# Interface substitutions in a minibinder against a BrnT family toxin

The starting design is a 70-residue minibinder that lays its N-terminal strand and adjoining helices against a BrnT family toxin from Rhizobiaceae.

Target sequence: MRIVFDEIKRRSNIQKHGYDFDLIEHSFFVAARIFEAKQGRKVAIGPIGPNLISVIFVPLGREGLSVLSMRRASKKERRAYGIV

Starting design: MREKSLGISNFELMLKMIQVLAKQAKARGITSEEEKIEFYKNNLRGKFHAFYGPEELEKEIDKAIEKAKQ

Co-folded model of the target and the binder:
Amino acid sequence: MRIVFDEIKRRSNIQKHGYDFDLIEHSFFVAARIFEAKQGRKVAIGPIGPNLISVIFVPLGREGLSVLSMRRASKKERRAYGIV
Amino acid sequence: MREKSLGISNFELMLKMIQVLAKQAKARGITSEEEKIEFYKNNLRGKFHAFYGPEELEKEIDKAIEKAKQ
Repeated sequence: MRIVFDEIKRRSNIQKHGYDFDLIEHSFFVAARIFEAKQGRKVAIGPIGPNLISVIFVPLGREGLSVLSMRRASKKERRAYGIV
Repeated sequence: MREKSLGISNFELMLKMIQVLAKQAKARGITSEEEKIEFYKNNLRGKFHAFYGPEELEKEIDKAIEKAKQ
């Protein structure tokens, strides 16, 4: 399983949201719940450290995903995950 | 463009998730083998439908559950 991202997006996400795509490890996906979004996008919601994090991605076959965004989970997303 | 390997396949991720689900089942008092298997399947479907077609997903889940018994 591999994640794919563009270095410009990685740096922009750090500046905008404070999260580095390189923080994503397989343990995130063990704990995460995955939800459907529009236009073939998916949202993985799970903990990283003390925070509930939302990772927006597009699947690239069975063993890959293209990371589009990484940020703190919204209130709606926290409810969907099951932690208020 | 960059790639980062997570060092694990989706099948291996299923196996790790089953270990977590087994602890959750115990904590919830789910002791029947049949109830445990249904609990695992429901949770694995909810996560991995994003990566597999429906028939392929059921086969992979069955393989993962069988492997986890070893």

All structures and effects on binding are a prediction model's estimates, not measurements.

The binder's Arg2 and Lys4 pair through their backbones with the target's first strand, and Leu6, in the following loop, rests among target Met1, Ile3, Glu25, His26 and Phe29. Leu13 and Lys16 of the first helix cover target Val30. From the second helix, Lys47 hydrogen-bonds to the backbone of target Phe29, Val30 and Ala32, while Phe51 lies against target Ile34, Phe57, Arg62 and Leu65.

Each variant is made from the best design so far, the incumbent. Residues belong to the binder unless marked as the target's.

## 1. Asn10Lys+Tyr52Phe

With Asn10Lys+Tyr52Phe included, the binder is predicted to fall far short of the incumbent. Asn10, in the first helix, hydrogen-bonds with target loop residues Arg62 and Glu63, and Tyr52 leans on the same arginine. The variant cannot be placed reliably. A lysine beside that arginine may be unfavorable, but its effect cannot be separated from the loss of the tyrosine hydroxyl.

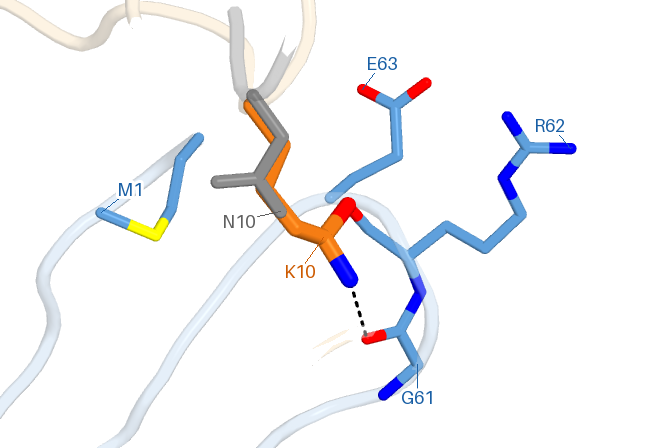
Asn10Lys near target Arg62 and Glu63, with the old side chain gray, the new one orange and target residues blue. These views use one predicted model apiece and draw its polar contacts as dashes; some don't hold up in repeat predictions, and the text doesn't count them.

## 2. Arg2Val+Lys16Gly

Compared with the incumbent, the binder carrying Arg2Val+Lys16Gly shows a loss of predicted affinity. Val2 keeps the backbone pairing with target Phe5 but gives up salt bridges to target Glu7 and Asp22, although Lys4 picks up the latter. Gly16 has no side chain to cover target His26 and Val30 and may also loosen its helix.

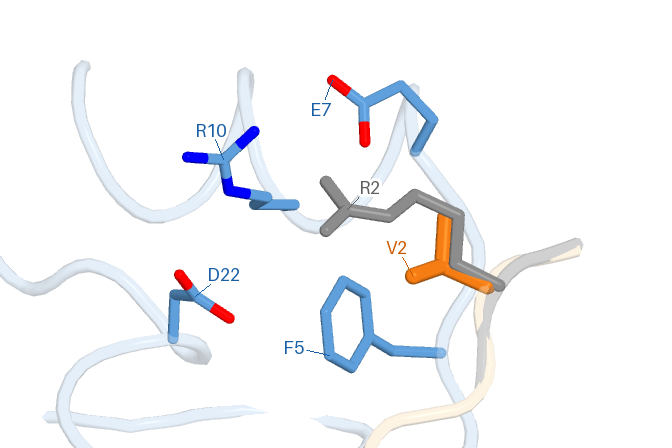
Arg2Val with target Phe5, Glu7, Arg10 and Asp22.

## 3. Lys4Gln+Leu6Ala

The model suggests that Lys4Gln+Leu6Ala severely hinders recognition of the target. No dependable bound arrangement emerges. Glutamine cannot reproduce the salt bridge from Lys4 to target Glu25, and alanine is probably too short to fill the leucine's place by target Ile3 and Phe29.

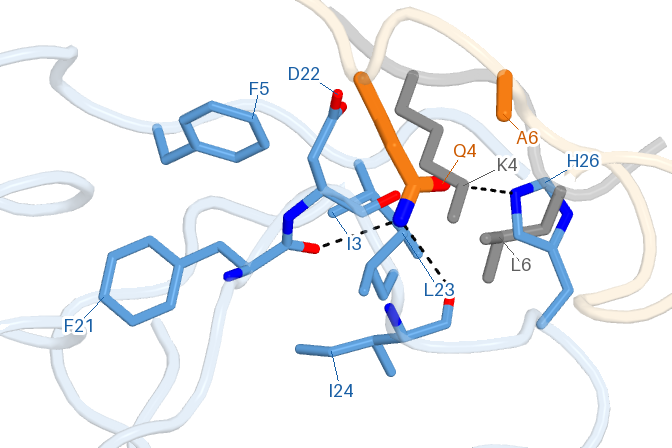
Lys4Gln+Leu6Ala with target Ile3, Asp22, Ile24 and His26.

## 4. Glu3Asp+Phe51Lys

Per the model, binding after Glu3Asp+Phe51Lys drops far below that of the incumbent, and the binder's position becomes uncertain. Lysine would bring a charge into the largely nonpolar site by target Ile34 and Phe57. The shorter Asp3 might also weaken the strand's salt bridge to target Arg2.

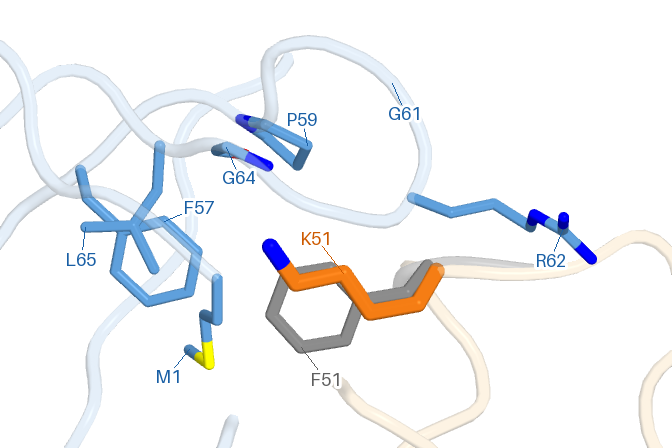
Phe51Lys, overlaid on the earlier design's pose, with target Phe57, Arg62 and Leu65.

## 5. Ser5Asp+Phe51Trp

With Ser5Asp+Phe51Trp included, the binder is expected to outbind the incumbent. Trp51 retains contact with target Ile34, Phe57 and Arg62, trades target Leu65 for Met1, and adds a hydrogen bond to the backbone of target Gly64. The indole's larger surface and NH donor plausibly suit this site. Position 5 only grazes the target before and after, though a contribution cannot be excluded. Both substitutions are carried forward.

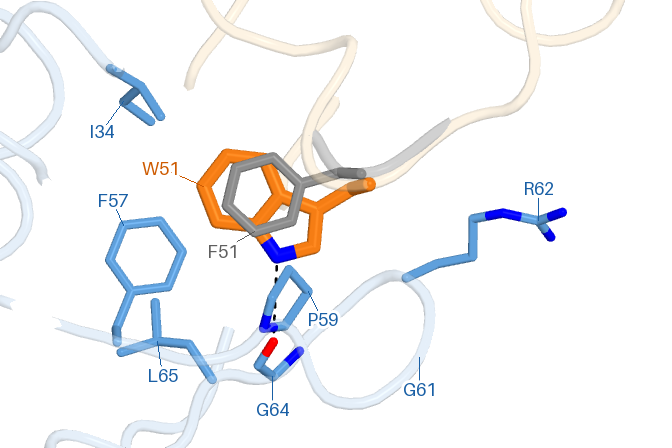
Phe51Trp with target Ile34, Phe57, Arg62 and Gly64.

## 6. Met1Gln+Ser9Thr+Met17Val

Compared with the incumbent, the binder carrying Met1Gln+Ser9Thr+Met17Val shows a large gain in predicted affinity. Val17, in the first helix, settles against target Val30, which methionine only brushed. Gln1 keeps contact with target Val4 but not Phe5 or Asp6, and loop position 9 stays peripheral. These modest changes do not explain the size of the gain. All three substitutions join the incumbent.

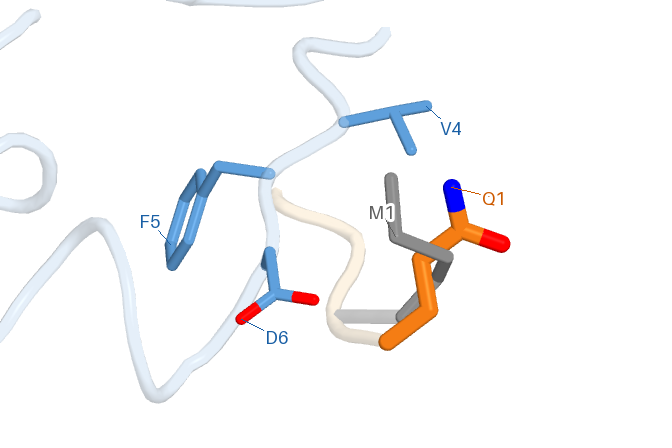
Met1Gln with target Val4, Phe5 and Asp6.

## 7. Val17Leu+Ala50Asp+Tyr52Arg

The model suggests that Val17Leu+Ala50Asp+Tyr52Arg greatly impairs recognition. Leu17 nearly loses touch with target Val30, and Asp50 gives up the alanine's contact with target Lys42. Arg52 still lies against target Arg62, but now sets two positive charges side by side. The hydrogen bond from His49 to target Glu36 also disappears, so several causes are possible.

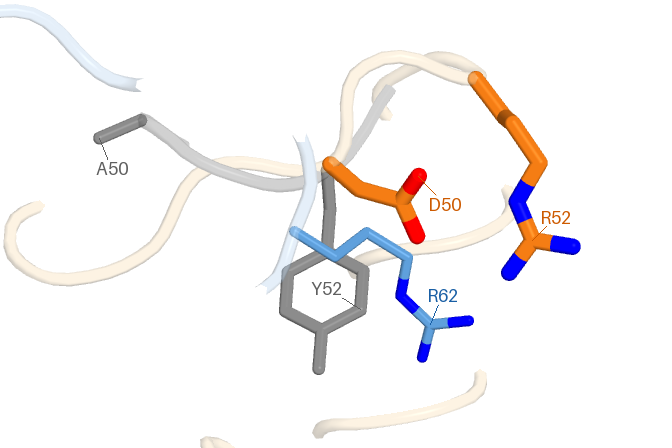
Ala50Asp+Tyr52Arg near target Arg62, with the old binder overlaid on the new pose.

## 8. Lys47Leu+Glu56Lys

Per the model, binding after Lys47Leu+Glu56Lys moves sharply downward from the incumbent. Leu47 touches target Ala32 and Ile34, but its side chain cannot donate the lysine's hydrogen bonds to the target backbone. In the third helix, Lys56 replaces a salt bridge to target Arg62 with a likely repulsion. New contacts from Asn10, Val20 and Gly46 apparently do not compensate.

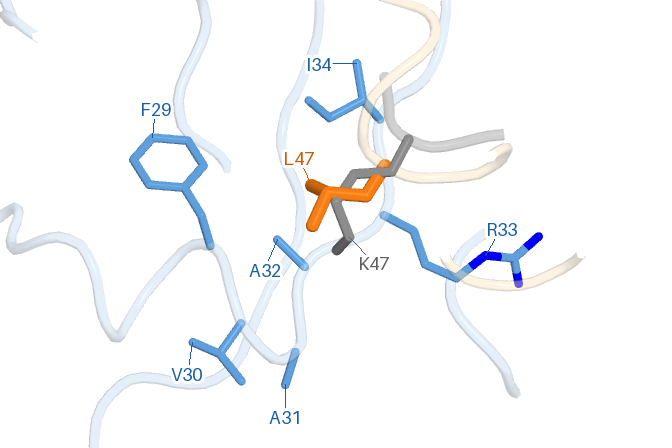
Lys47Leu with target residues Phe29 through Ile34.

## 9. Glu3Ile+Leu6Ala

With Glu3Ile+Leu6Ala included, the binder is predicted to underperform the incumbent. Ile3 touches target Arg2 and Val4 but forfeits the salt bridge. Ala6 preserves its backbone hydrogen bonds while losing packing against target Ile3, Glu25, His26 and Phe29. Backbone pairing thus seems to need support from the side chains.

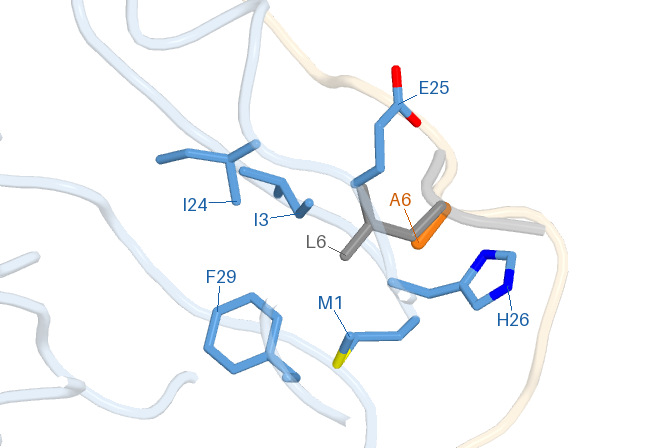
Leu6Ala with target Met1, Ile3, Glu25, His26 and Phe29.

## 10. Gln1Glu+Arg2Asn+Lys47Ile

Compared with the incumbent, the binder carrying Gln1Glu+Arg2Asn+Lys47Ile shows essentially no change in predicted affinity. It docks differently, however: Glu1 and Asn2 make no lasting contact, and Ile47 moves to target Ser27, Pro47 and Gly49. The tie therefore says little about whether the original pose tolerates losing Lys47. The incumbent is retained.

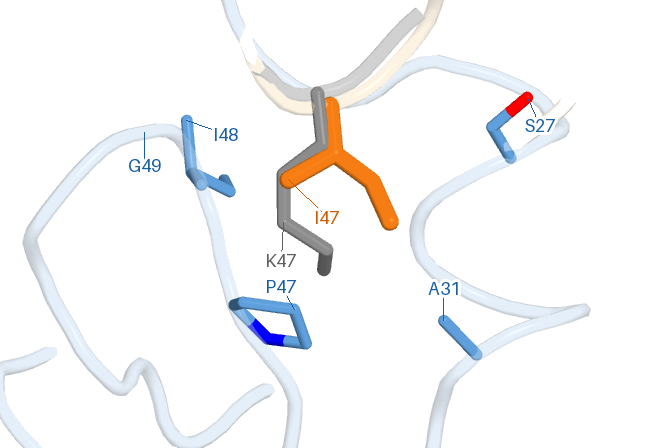
Lys47Ile near target Ser27, Pro47 and Gly49, with the old binder overlaid on the new pose.

## 11. Arg2Met+Leu6His+Leu13Ile

The model suggests that Arg2Met+Leu6His+Leu13Ile strongly hinders recognition. Met2 lacks the salt bridge to target Asp22, the more polar His6 no longer reaches target Phe29, and Ile13 leaves target Phe29 and Val30 for target Met1. Lys4 also loses its links to target Ile24 and Glu25, which suggests that the disturbance spreads to neighbors.

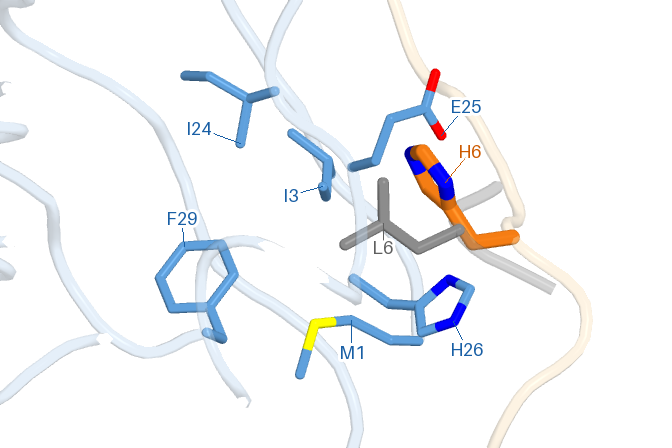
Leu6His with target Ile3, Glu25, His26 and Phe29.

## 12. Val17Ile+Trp51Phe

Per the model, binding after Val17Ile+Trp51Phe declines relative to the incumbent. Ile17 still meets target Val30, whereas Phe51 loses the hydrogen bond to target Gly64 and contact with target Met1, Phe29 and Ile34, regaining Leu65. Together with variant 5, this points to a preference for tryptophan, although neither variant changes position 51 alone.

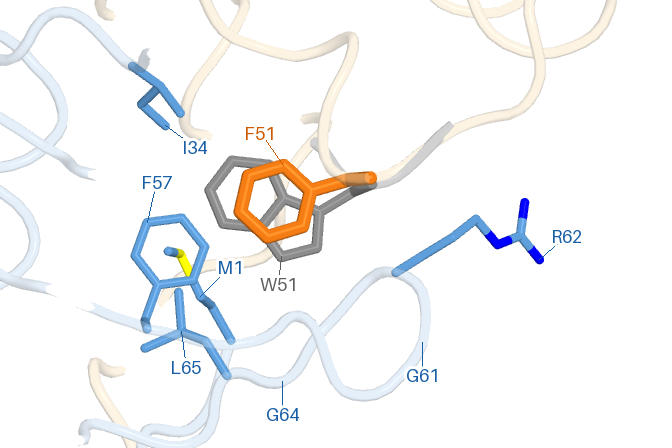
Trp51Phe with target Met1, Ile34, Phe57, Gly64 and Leu65.

## 13. Lys47Asp+His49Glu+Trp51Gly

With Lys47Asp+His49Glu+Trp51Gly included, the binder is expected to trail the incumbent by a wide margin. The model finds no convincing placement. In the incumbent's pose, Gly51 would vacate the aromatic site, Glu49 would face the like-charged target Glu36, and Asp47 would offer no side-chain donor to the target's backbone carbonyls.

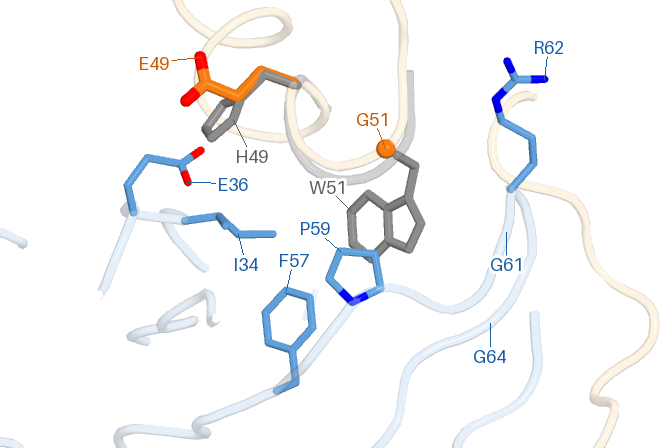
His49Glu+Trp51Gly, overlaid on the earlier design's pose, with target Ile34, Glu36 and Phe57.

## 14. Asp5Ser+Leu6Met+Lys47Thr

Compared with the incumbent, the binder carrying Asp5Ser+Leu6Met+Lys47Thr shows a large loss of computed affinity. Ser5 stays marginal, and Met6 keeps the leucine's packing partners but loses a backbone hydrogen bond to target His26. Thr47 bonds to the backbone of target Ala32 but no longer to target Phe29 or Val30. Its shorter reach may contribute, as may the withdrawal of Leu13 and Lys16 from target Val30.

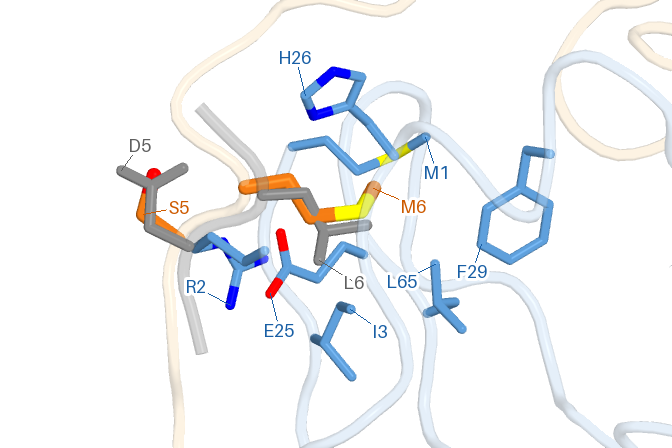
Asp5Ser+Leu6Met with target Met1, Arg2, Ile3, His26 and Phe29.

## 15. Gln1Pro+Lys4Asp+Lys16Asn

The model suggests that Gln1Pro+Lys4Asp+Lys16Asn greatly weakens recognition, leaving the bound geometry unresolved. Asp4 would put a negative charge near target Asp22 and Glu25, where lysine is complementary. Asn16 may cover target His26 and Val30 less well, and the effect of the terminal proline is unclear.

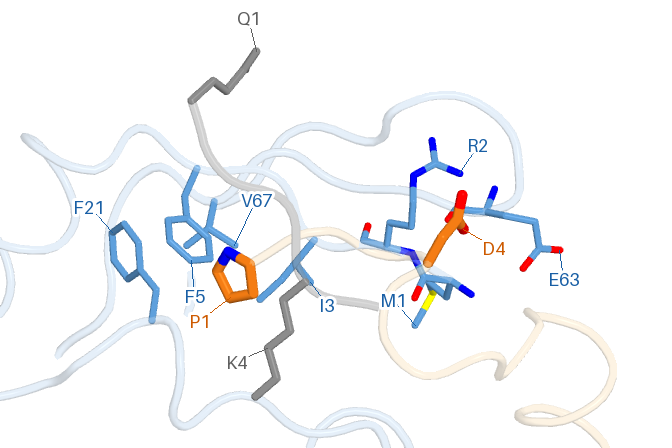
Gln1Pro+Lys4Asp, overlaid on the earlier design's pose, with target Met1, Arg2, Ile3 and Phe5.

## 16. Gln1Met+Lys47Asp

Per the model, binding after Gln1Met+Lys47Asp falls steeply relative to the incumbent. Met1 regains contact with target Phe5 and Asp6, while Asp47 loses the hydrogen bonds to the target backbone and only skims target Ala32 to Ile34. A carboxylate probably suits the carbonyls at this target helix end poorly, though the return of methionine may share responsibility.

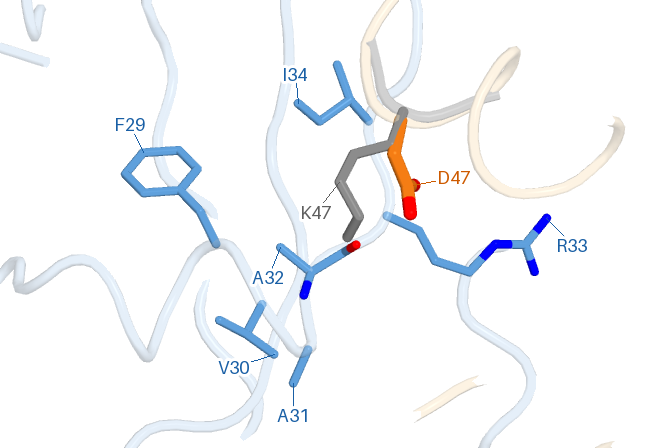
Lys47Asp with target residues Phe29 through Ile34.

## The final design and what the target favors

The best design is variant 6, which carries Met1Gln+Ser5Asp+Ser9Thr+Met17Val+Phe51Trp. It is predicted to bind far better than the starting design, with a confidently modelled interface.

Final design: QREKDLGITNFELMLKVIQVLAKQAKARGITSEEEKIEFYKNNLRGKFHAWYGPEELEKEIDKAIEKAKQ

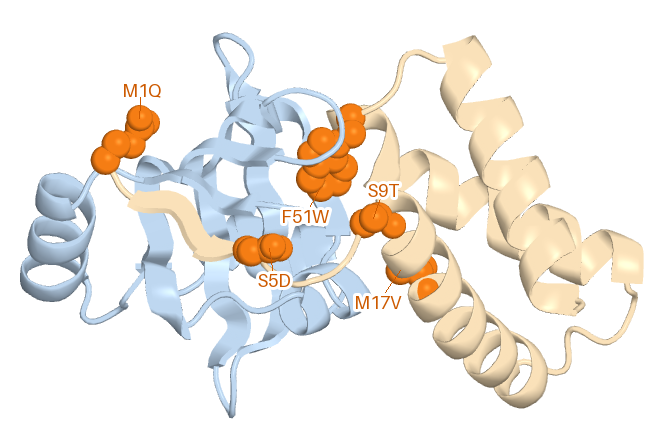
The final complex, with the target pale blue, the binder pale orange and side chains that differ from the start as orange spheres.

The predictions favor a binder strand paired with the target's first strand and supported by complementary charges: Arg2 and Lys4 toward target Asp22 and Glu25, and Glu3 toward target Arg2. They also favor nonpolar cover around target Phe29 and Val30, supplied by Leu6, Leu13 and a compact Val17.

On the second helix, the preferred residues in this pose are a long, positive hydrogen-bond donor, Lys47, and a large aromatic with its own donor, Trp51. His49 adds a hydrogen bond to target Glu36, while Asn10, Tyr52 and the acidic Glu56 surround target Arg62.

Because substitutions come in groups, each preference is an inference. The predictions argue against small or polar residues at position 6, glycine or lysine at 51, acids at 4, 47 and 49, and added positive charge beside target Arg62.